User: The target is the bacterial acetyl-CoA carboxylase biotin carboxyl carrier protein subunit.

Target sequence: MDLKSPAVGKVLRVNVEVGAQVARGEEIMVIESMKVEIPIKSTTAGRIRELRVKAGDQVQRNVVLVVIEN

Starting minibinder: SELREAYVRLLNEFIDRFRRAYEKGASPEELRKILSNFYREFVNLVEEFAENGEVDEEEIDALFDQAEEILKKFLRKILGIDD

The two are predicted to dock like this:
């Protein structure tokens, strides 16, 4: 399952590592869009398979941020 | 569309809240919080509709453009740089 950016912004921090188990609603990372912090929460329970971004990266809407195995 | 209707309700609530606070002399920090809450709620709204799988991506892009322009306009008003 691909977790995508909801908005154009910059990754402020990533709260998880590859291999971590996450619950539905768990904060994976935070982006800044229009100077507003937007928490990116997992839409499913699962294991982080891949992180495609790191803190400081600029992201467009709909880019894949995280791949979650479930 | 249901997304646009929900957005219009959200926008009207924001405008009312901002205007009332502004007229009562709310601090720039308080006004910025109202702006930030509006944008965060807007992003959440779009995500909710996207999760339901019934979204037009062009409509979403247009709504983001409008919301960003609204944020810029109201930010200028907070800073006293009003057109």
């Amino acid at each position: 399952m691909d977790l995508k950016s909801p908005a154009v912004g910059k990754v402020l921090r990533v709260n998880v590592e590859v291999g971590a188990q996450v619950a539905r609603g768990e904060e994976i990372m935070v982006i800044e869009s229009m100077k507003v912090e937007i928490p990116i929460k997992s839409t499913t329970a699962g294991r982080i398979r891949e992180l495609r971004v790191k803190a400081g990266d600029q992201v467009q809407r709909n880019v894949v941020l995280v791949v979650i195995e479930n | 569309s249901e997304l646009r209707e929900a957005y219009v309700r959200l926008l009207n609530e924001f405008i009312d809240r901002f205007r009332r606070a502004y007229e009562k002399g709310a601090s720039p920090e308080e006004l910025r919080k109202i702006l930030s809450n509006f944008y965060r709620e807007f992003v959440n709204l779009v995500e909710e509709f996207a999760e339901n799988g019934e979204v037009d991506e062009e409509e979403i892009d247009a709504l983001f453009d409008q919301a960003e322009e609204i944020l810029k306009k109201f930010l200028r008003k907070i800073l006293g740089i009003d057109d």

All structures and binding effects here are computed predictions, with no experimental measurements behind them.

What happens with Val43 to Ile and Glu47 to Gln in the binder's helix 2?

Model: Predicted affinity increases, and this mutant becomes the reference, the design that further edits build on and are compared with. Ile43 rests against the target's Pro6 and Ile38, as valine does, while Gln47 settles onto Pro6, which glutamate only grazes. Fuller coverage of this nonpolar patch may explain the gain, though neither edit can be credited alone.

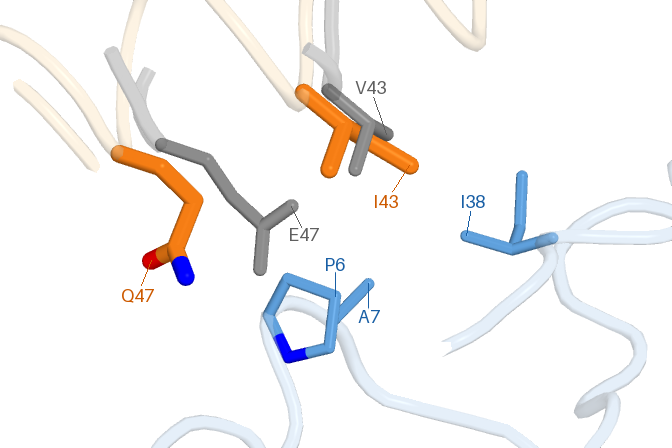
Val43 to Ile and Glu47 to Gln, with old side chains gray, new ones orange, and target Pro6, Ala7 and Ile38 blue. Throughout, dashed lines are the polar contacts of just the one model drawn; the discussion ignores those that don't recur across predictions.

User: What about Ala50 to Glu in the same helix?

Model: Predicted affinity is essentially unchanged, so Ala50 stays. Alanine has no lasting target contact, whereas glutamate forms a salt bridge with the target's Arg61. The attraction may only repay the cost of drawing both charges away from water.

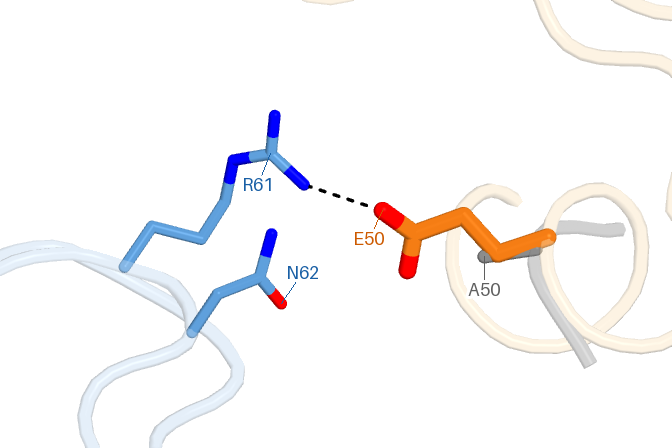
Ala50 to Glu, with target Arg61 and Asn62.

User: And Leu75 to Gln in helix 3?

Model: This edit increases predicted affinity and joins the reference. Leucine makes no stable contact with the target, but glutamine's amide hydrogen bonds to the backbone of target Met34, a likely source of the gain.

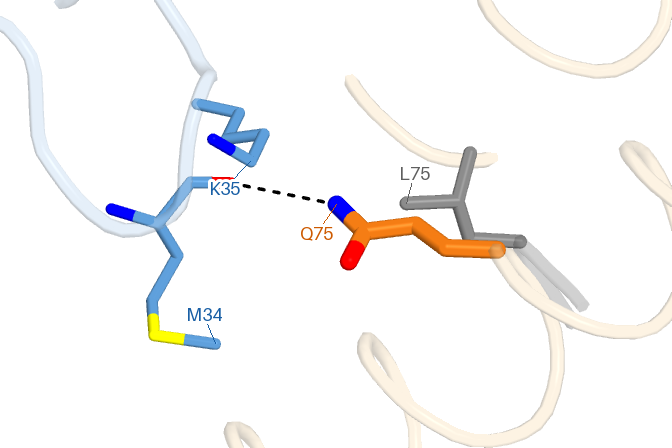
Leu75 to Gln, with target Met34 and Lys35.

User: What does Glu57 to Trp do in helix 3?

Model: Predicted affinity decreases sharply, and Glu57 stays. Its salt bridge to target Arg61 gives way to a bulky, neutral ring that only brushes target Asn62. Binder Ile43 also loses a contact it makes with target Ala7 in the reference, suggesting a wider disturbance.

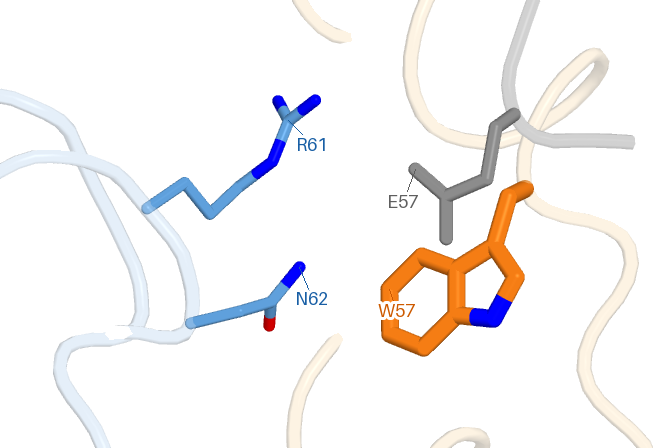
Glu57 to Trp, with target Arg61 and Asn62.

User: How about Tyr39 to Phe in helix 2 with Phe64 to Leu in helix 3?

Model: There is a large decrease in predicted affinity, so both are discarded. Phe39 keeps tyrosine's packing but lacks the hydroxyl that bonds to target Ser33. Leu64 still touches target Arg61 but loses Ala7. Elsewhere, binder Ile43 also loses Ala7, and Arg61 pairs with binder Asp65 and Glu68 instead of Glu57. Either edit could be responsible.

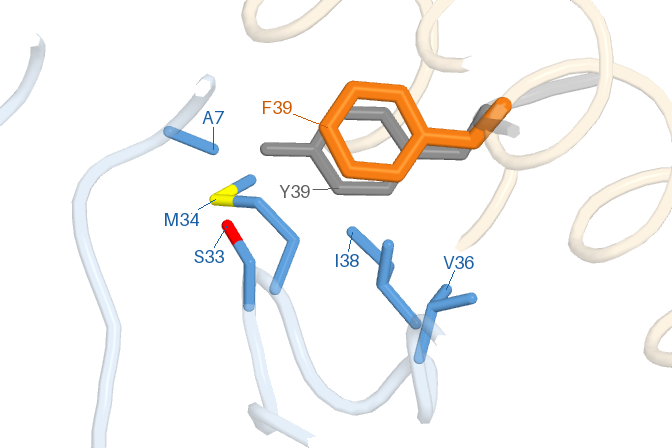
Tyr39 to Phe, with target Ser33, Met34, Val36 and Ile38.

User: What about Leu71 to Val in helix 3?

Model: Predicted affinity holds steady, and the reference stands. Both side chains lie against target Met34, so the smaller one appears sufficient.

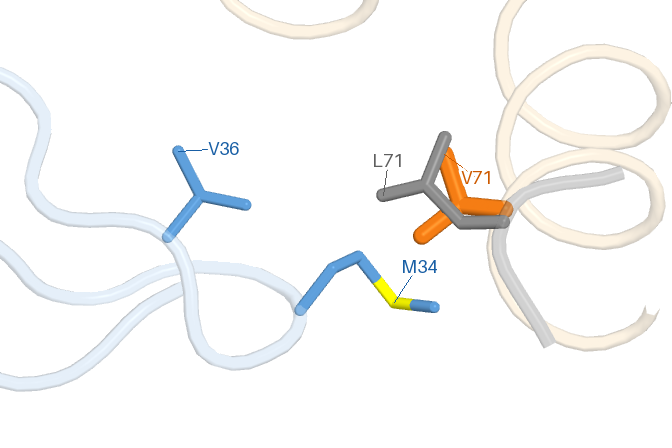
Leu71 to Val, with target Met34 and Val36.

User: And Glu68 to Lys, one turn away?

Model: Predicted affinity hardly moves, so the edit is not kept. Either residue packs against target Met34, probably through its carbon chain, which would explain why reversing the charge matters little.

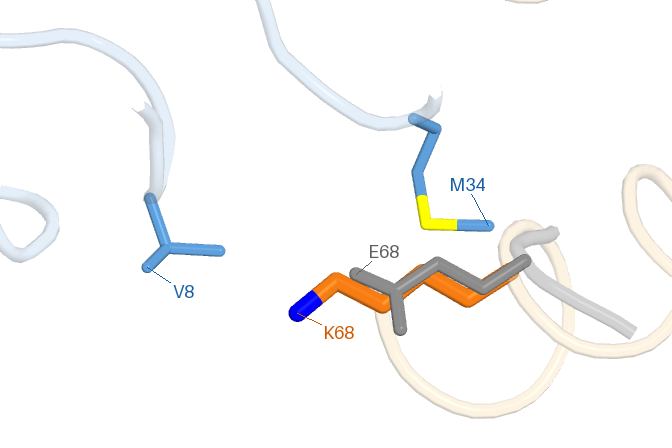
Glu68 to Lys, with target Val8 and Met34.

User: What follows from Ser36 to Thr in helix 2?

Model: Predicted affinity decreases, and serine stays. Both residues touch target Val36, so the contacts do not explain the loss. Threonine's extra, branching methyl group may fit poorly here.

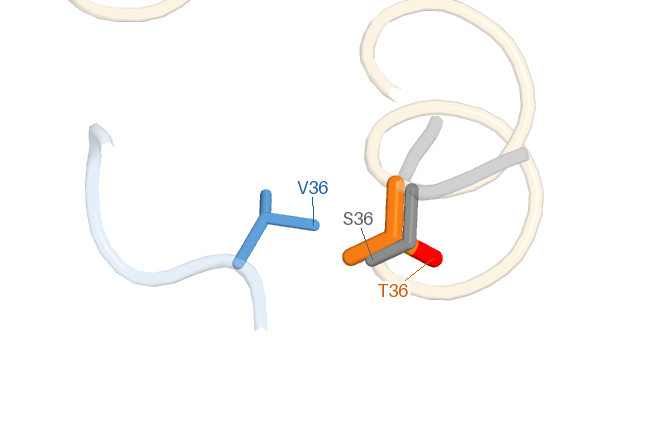
Ser36 to Thr, with target Val36.

User: What if Glu68 to Asn is combined with Leu71 to Val?

Model: Together they increase predicted affinity, giving a new reference. Both positions keep their contact with target Met34, and binder Ile60 regains a contact with target Arg61 seen in the starting design. Since Val71 alone makes little difference, the gain probably comes from Asn68 or the combination, perhaps because shorter side chains let helix 3 sit more snugly.

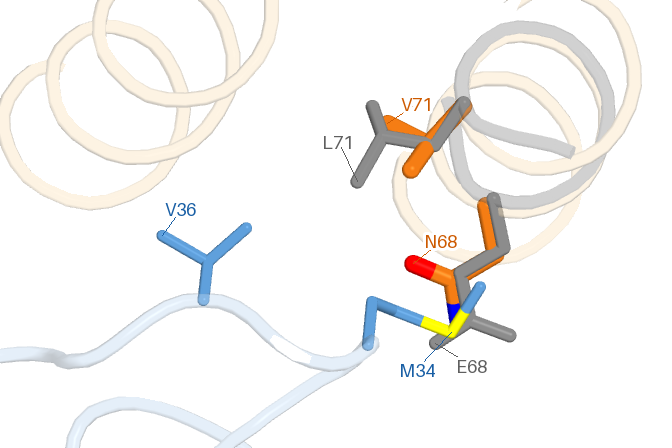
Glu68 to Asn and Leu71 to Val, with target Met34 and Val36.

User: How does Ser36 to Gly fare with Ile78 to Val?

Model: Predicted affinity is about the same, and neither is adopted. Glycine gives up most of serine's contact with target Val36, while position 78 in helix 3 has no firm target contact either way. Serine's packing therefore seems to contribute little.

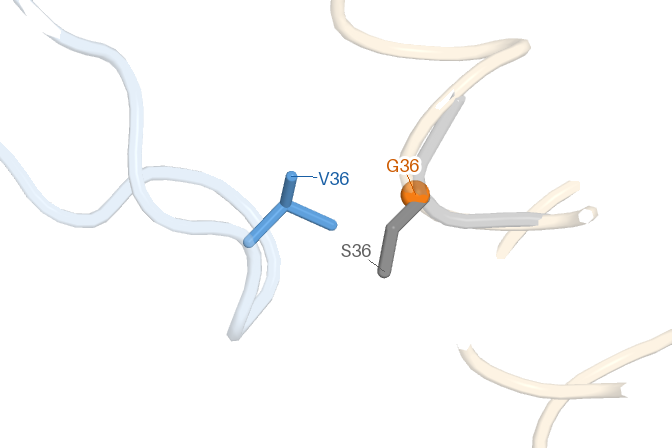
Ser36 to Gly, with target Val36.

User: And Arg40 to Tyr with Ile43 to Phe, both in helix 2?

Model: Predicted affinity decreases steeply, so the reference is retained. There, Arg40 touches target Val36 and hydrogen bonds to the backbone of target Glu37, while Ile43 fits against target Pro6, Ala7 and Ile38. The mutant cannot be placed reliably, so its contacts are unknown. Two aromatic rings may crowd this surface, or the backbone bond may be lost.

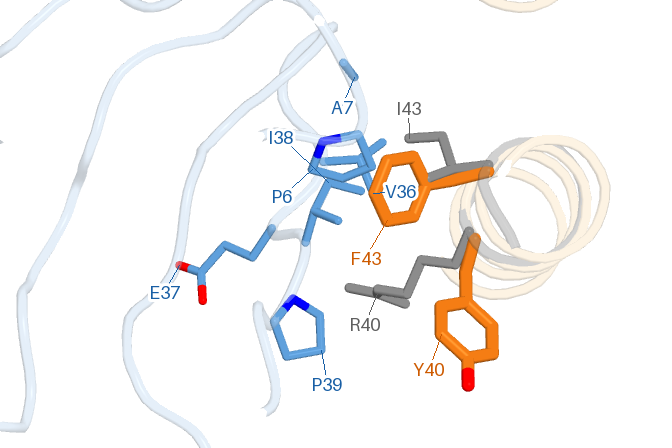
Arg40 to Tyr and Ile43 to Phe overlaid on the reference pose, with target Pro6, Ala7 and Val36 through Pro39.

User: What about Ser36 to Leu with Tyr39 to Ile?

Model: This pair greatly decreases predicted affinity and is dropped. In the reference, Ser36 meets target Val36, and Tyr39 bonds to target Ser33 while covering Met34 and Val36. No dependable binding arrangement emerges for the mutant. Added bulk at 36 and loss of the tyrosine are both plausible causes.

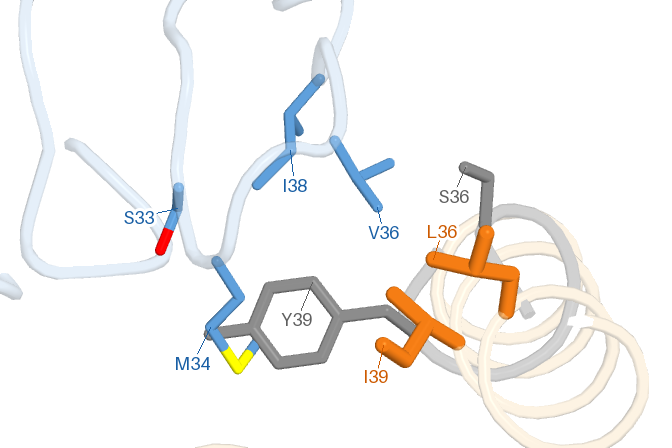
Ser36 to Leu and Tyr39 to Ile, with target Ser33, Met34, Val36 and Ile38.

User: What does Val46 to Tyr do in helix 2?

Model: Predicted affinity decreases, so Val46 remains. Valine only skims target Arg61, whereas tyrosine packs against target Pro6 and Arg61 and hydrogen bonds to Arg61 and Asn62. Binder Asp61 also gains a salt bridge to target Arg61, but binder Ile43 loses target Ala7. The ring may win its contacts at the expense of the neighboring fit.

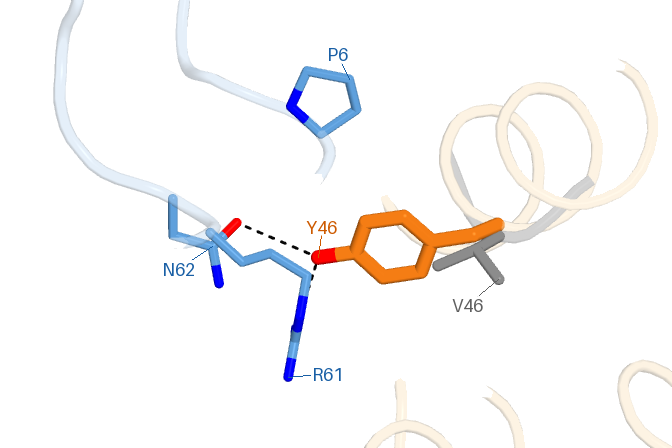
Val46 to Tyr, with target Pro6, Arg61 and Asn62.

User: And Tyr39 to Gln on its own?

Model: The result is a large decrease in predicted affinity, and Tyr39 stays. The mutant's placement on the target is uncertain. Glutamine can form hydrogen bonds, but probably cannot reproduce tyrosine's combination of a hydroxyl reaching target Ser33 and a ring covering Met34 and Val36.

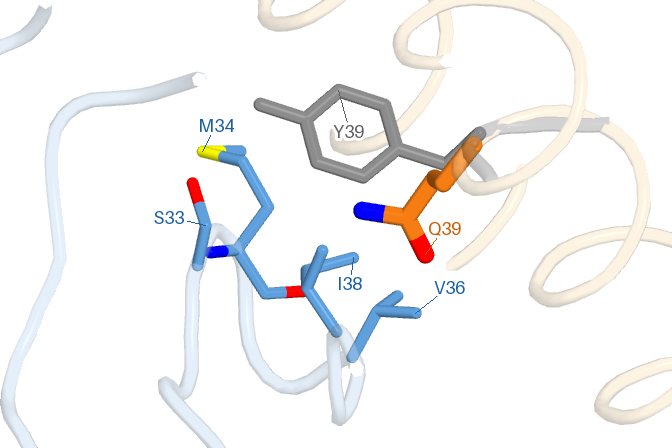
Tyr39 to Gln overlaid on the reference pose, with target Ser33, Met34, Val36 and Ile38.

User: How about Glu51 to Asn in helix 2 with Ile60 to Val in helix 3?

Model: Predicted affinity stays level, leaving the reference as it is. Neither residue at 51 engages the target consistently, and Val60 preserves isoleucine's packing against target Arg61.

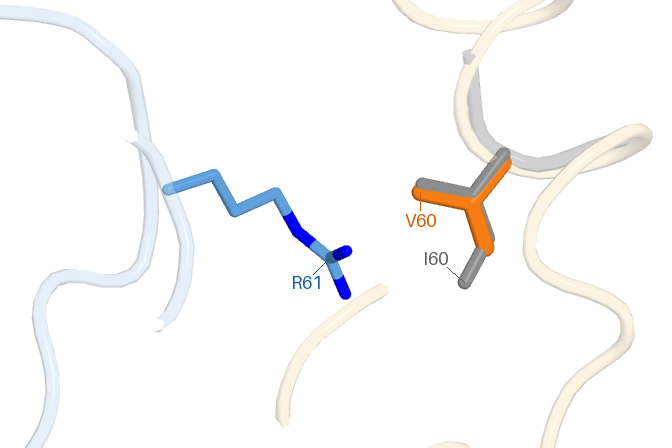
Ile60 to Val, with target Arg61.

User: What about Asn44 to Ala in helix 2 with Asp65 to Lys in helix 3?

Model: There is no appreciable change in predicted affinity, and neither is kept. Both positions lack a persistent target contact before and after, which probably explains their tolerance.

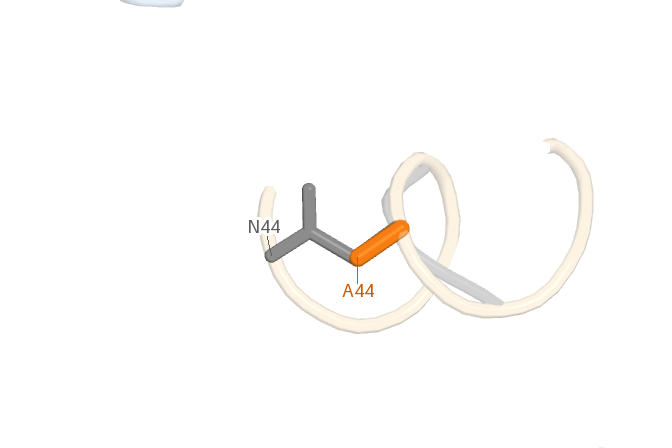
Asn44 to Ala, with no target residue near enough to draw.

User: And Glu2 to Met with Asp82 to Ala?

Model: Predicted affinity is much the same, so the reference holds. These edits remove negative charges near the binder's two ends, where neither old nor new residues hold on to the target.

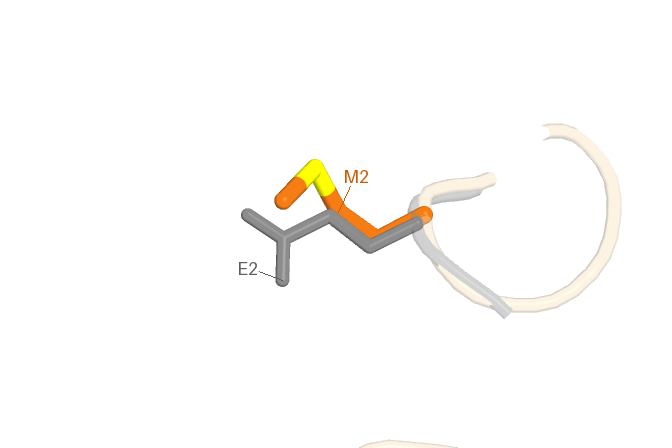
Glu2 to Met, with no target residue close enough to show.

User: What happens with Phe64 to Lys?

Model: Predicted affinity decreases substantially, and Phe64 is retained. Its ring lies against target Ala7 and Arg61, whereas the mutant yields no trustworthy pose. Lysine removes a broad nonpolar surface and could bring a repelling positive charge near Arg61.

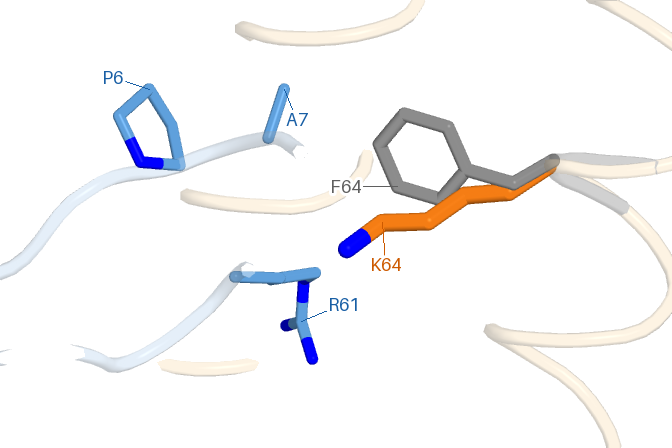
Phe64 to Lys overlaid on the reference pose, with target Pro6, Ala7 and Arg61.

User: How does Ile15 to Leu in helix 1 fare with Ile60 to Val?

Model: Predicted affinity is effectively unchanged, and neither edit is carried forward. Position 15 has no regular target contact with either side chain, and valine at 60 again maintains the contact with target Arg61.

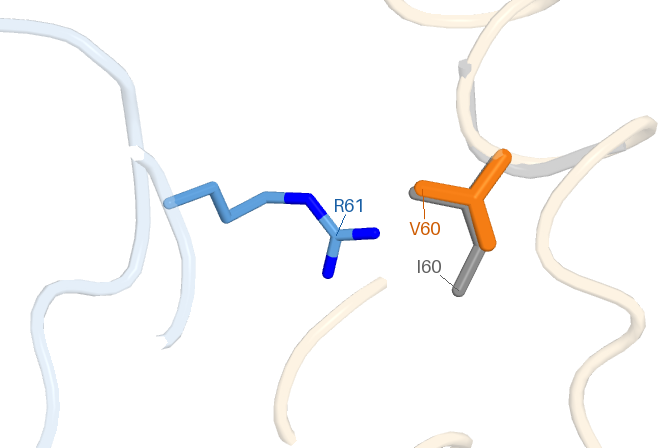
Ile60 to Val, beside target Arg61.

User: Which design is best overall, and what does this target want from a binder?

Model: The best is the current reference, which carries Val43 to Ile, Glu47 to Gln, Glu68 to Asn, Leu71 to Val and Leu75 to Gln. Its predicted affinity is far above that of the starting design, and its interface is modelled with confidence.

Final sequence: SELREAYVRLLNEFIDRFRRAYEKGASPEELRKILSNFYREFINLVQEFAENGEVDEEEIDALFDQANEIVKKFQRKILGIDD

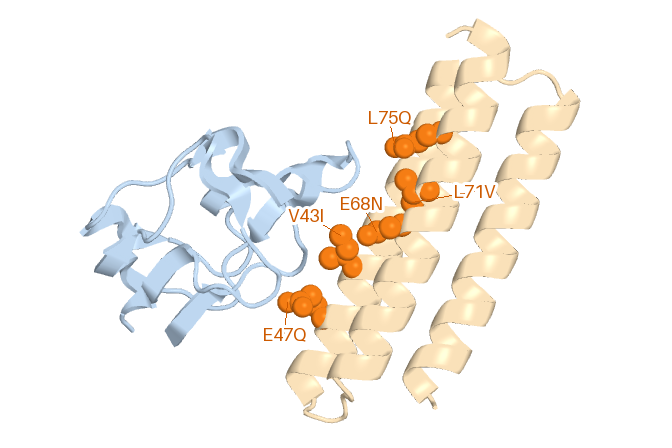
The final complex, with the target pale blue, the binder pale orange and side chains that differ from the start as orange spheres.

The predictions favor a binder whose helices 2 and 3 cover the target's Ser33 to Ile38 stretch and its loop residues Pro6, Ala7 and Arg61. Single edits most strongly support three binder residues: Tyr39 for aromatic packing and a hydrogen bond to Ser33, Phe64 for a nonpolar ring against Ala7 and Arg61, and Glu57 for a negative charge beside Arg61. Paired edits suggest keeping an aliphatic Ile43 and a neutral Gln47 over target Pro6, with Arg40 reaching the backbone of target Glu37. Around target Met34, the favored set is a compact Asn68 and Val71, plus Gln75 to bond to the backbone.

Binder position 36 is best kept small, and either isoleucine or valine serves at 60. The predictions disfavor large rings at 46 or 57, or at 40 and 43 together, as well as lysine at 64. They also give no reward to the extra polar contacts with target Arg61 from positions 46 and 50, so preserving the existing fit appears to matter more than adding bonds there.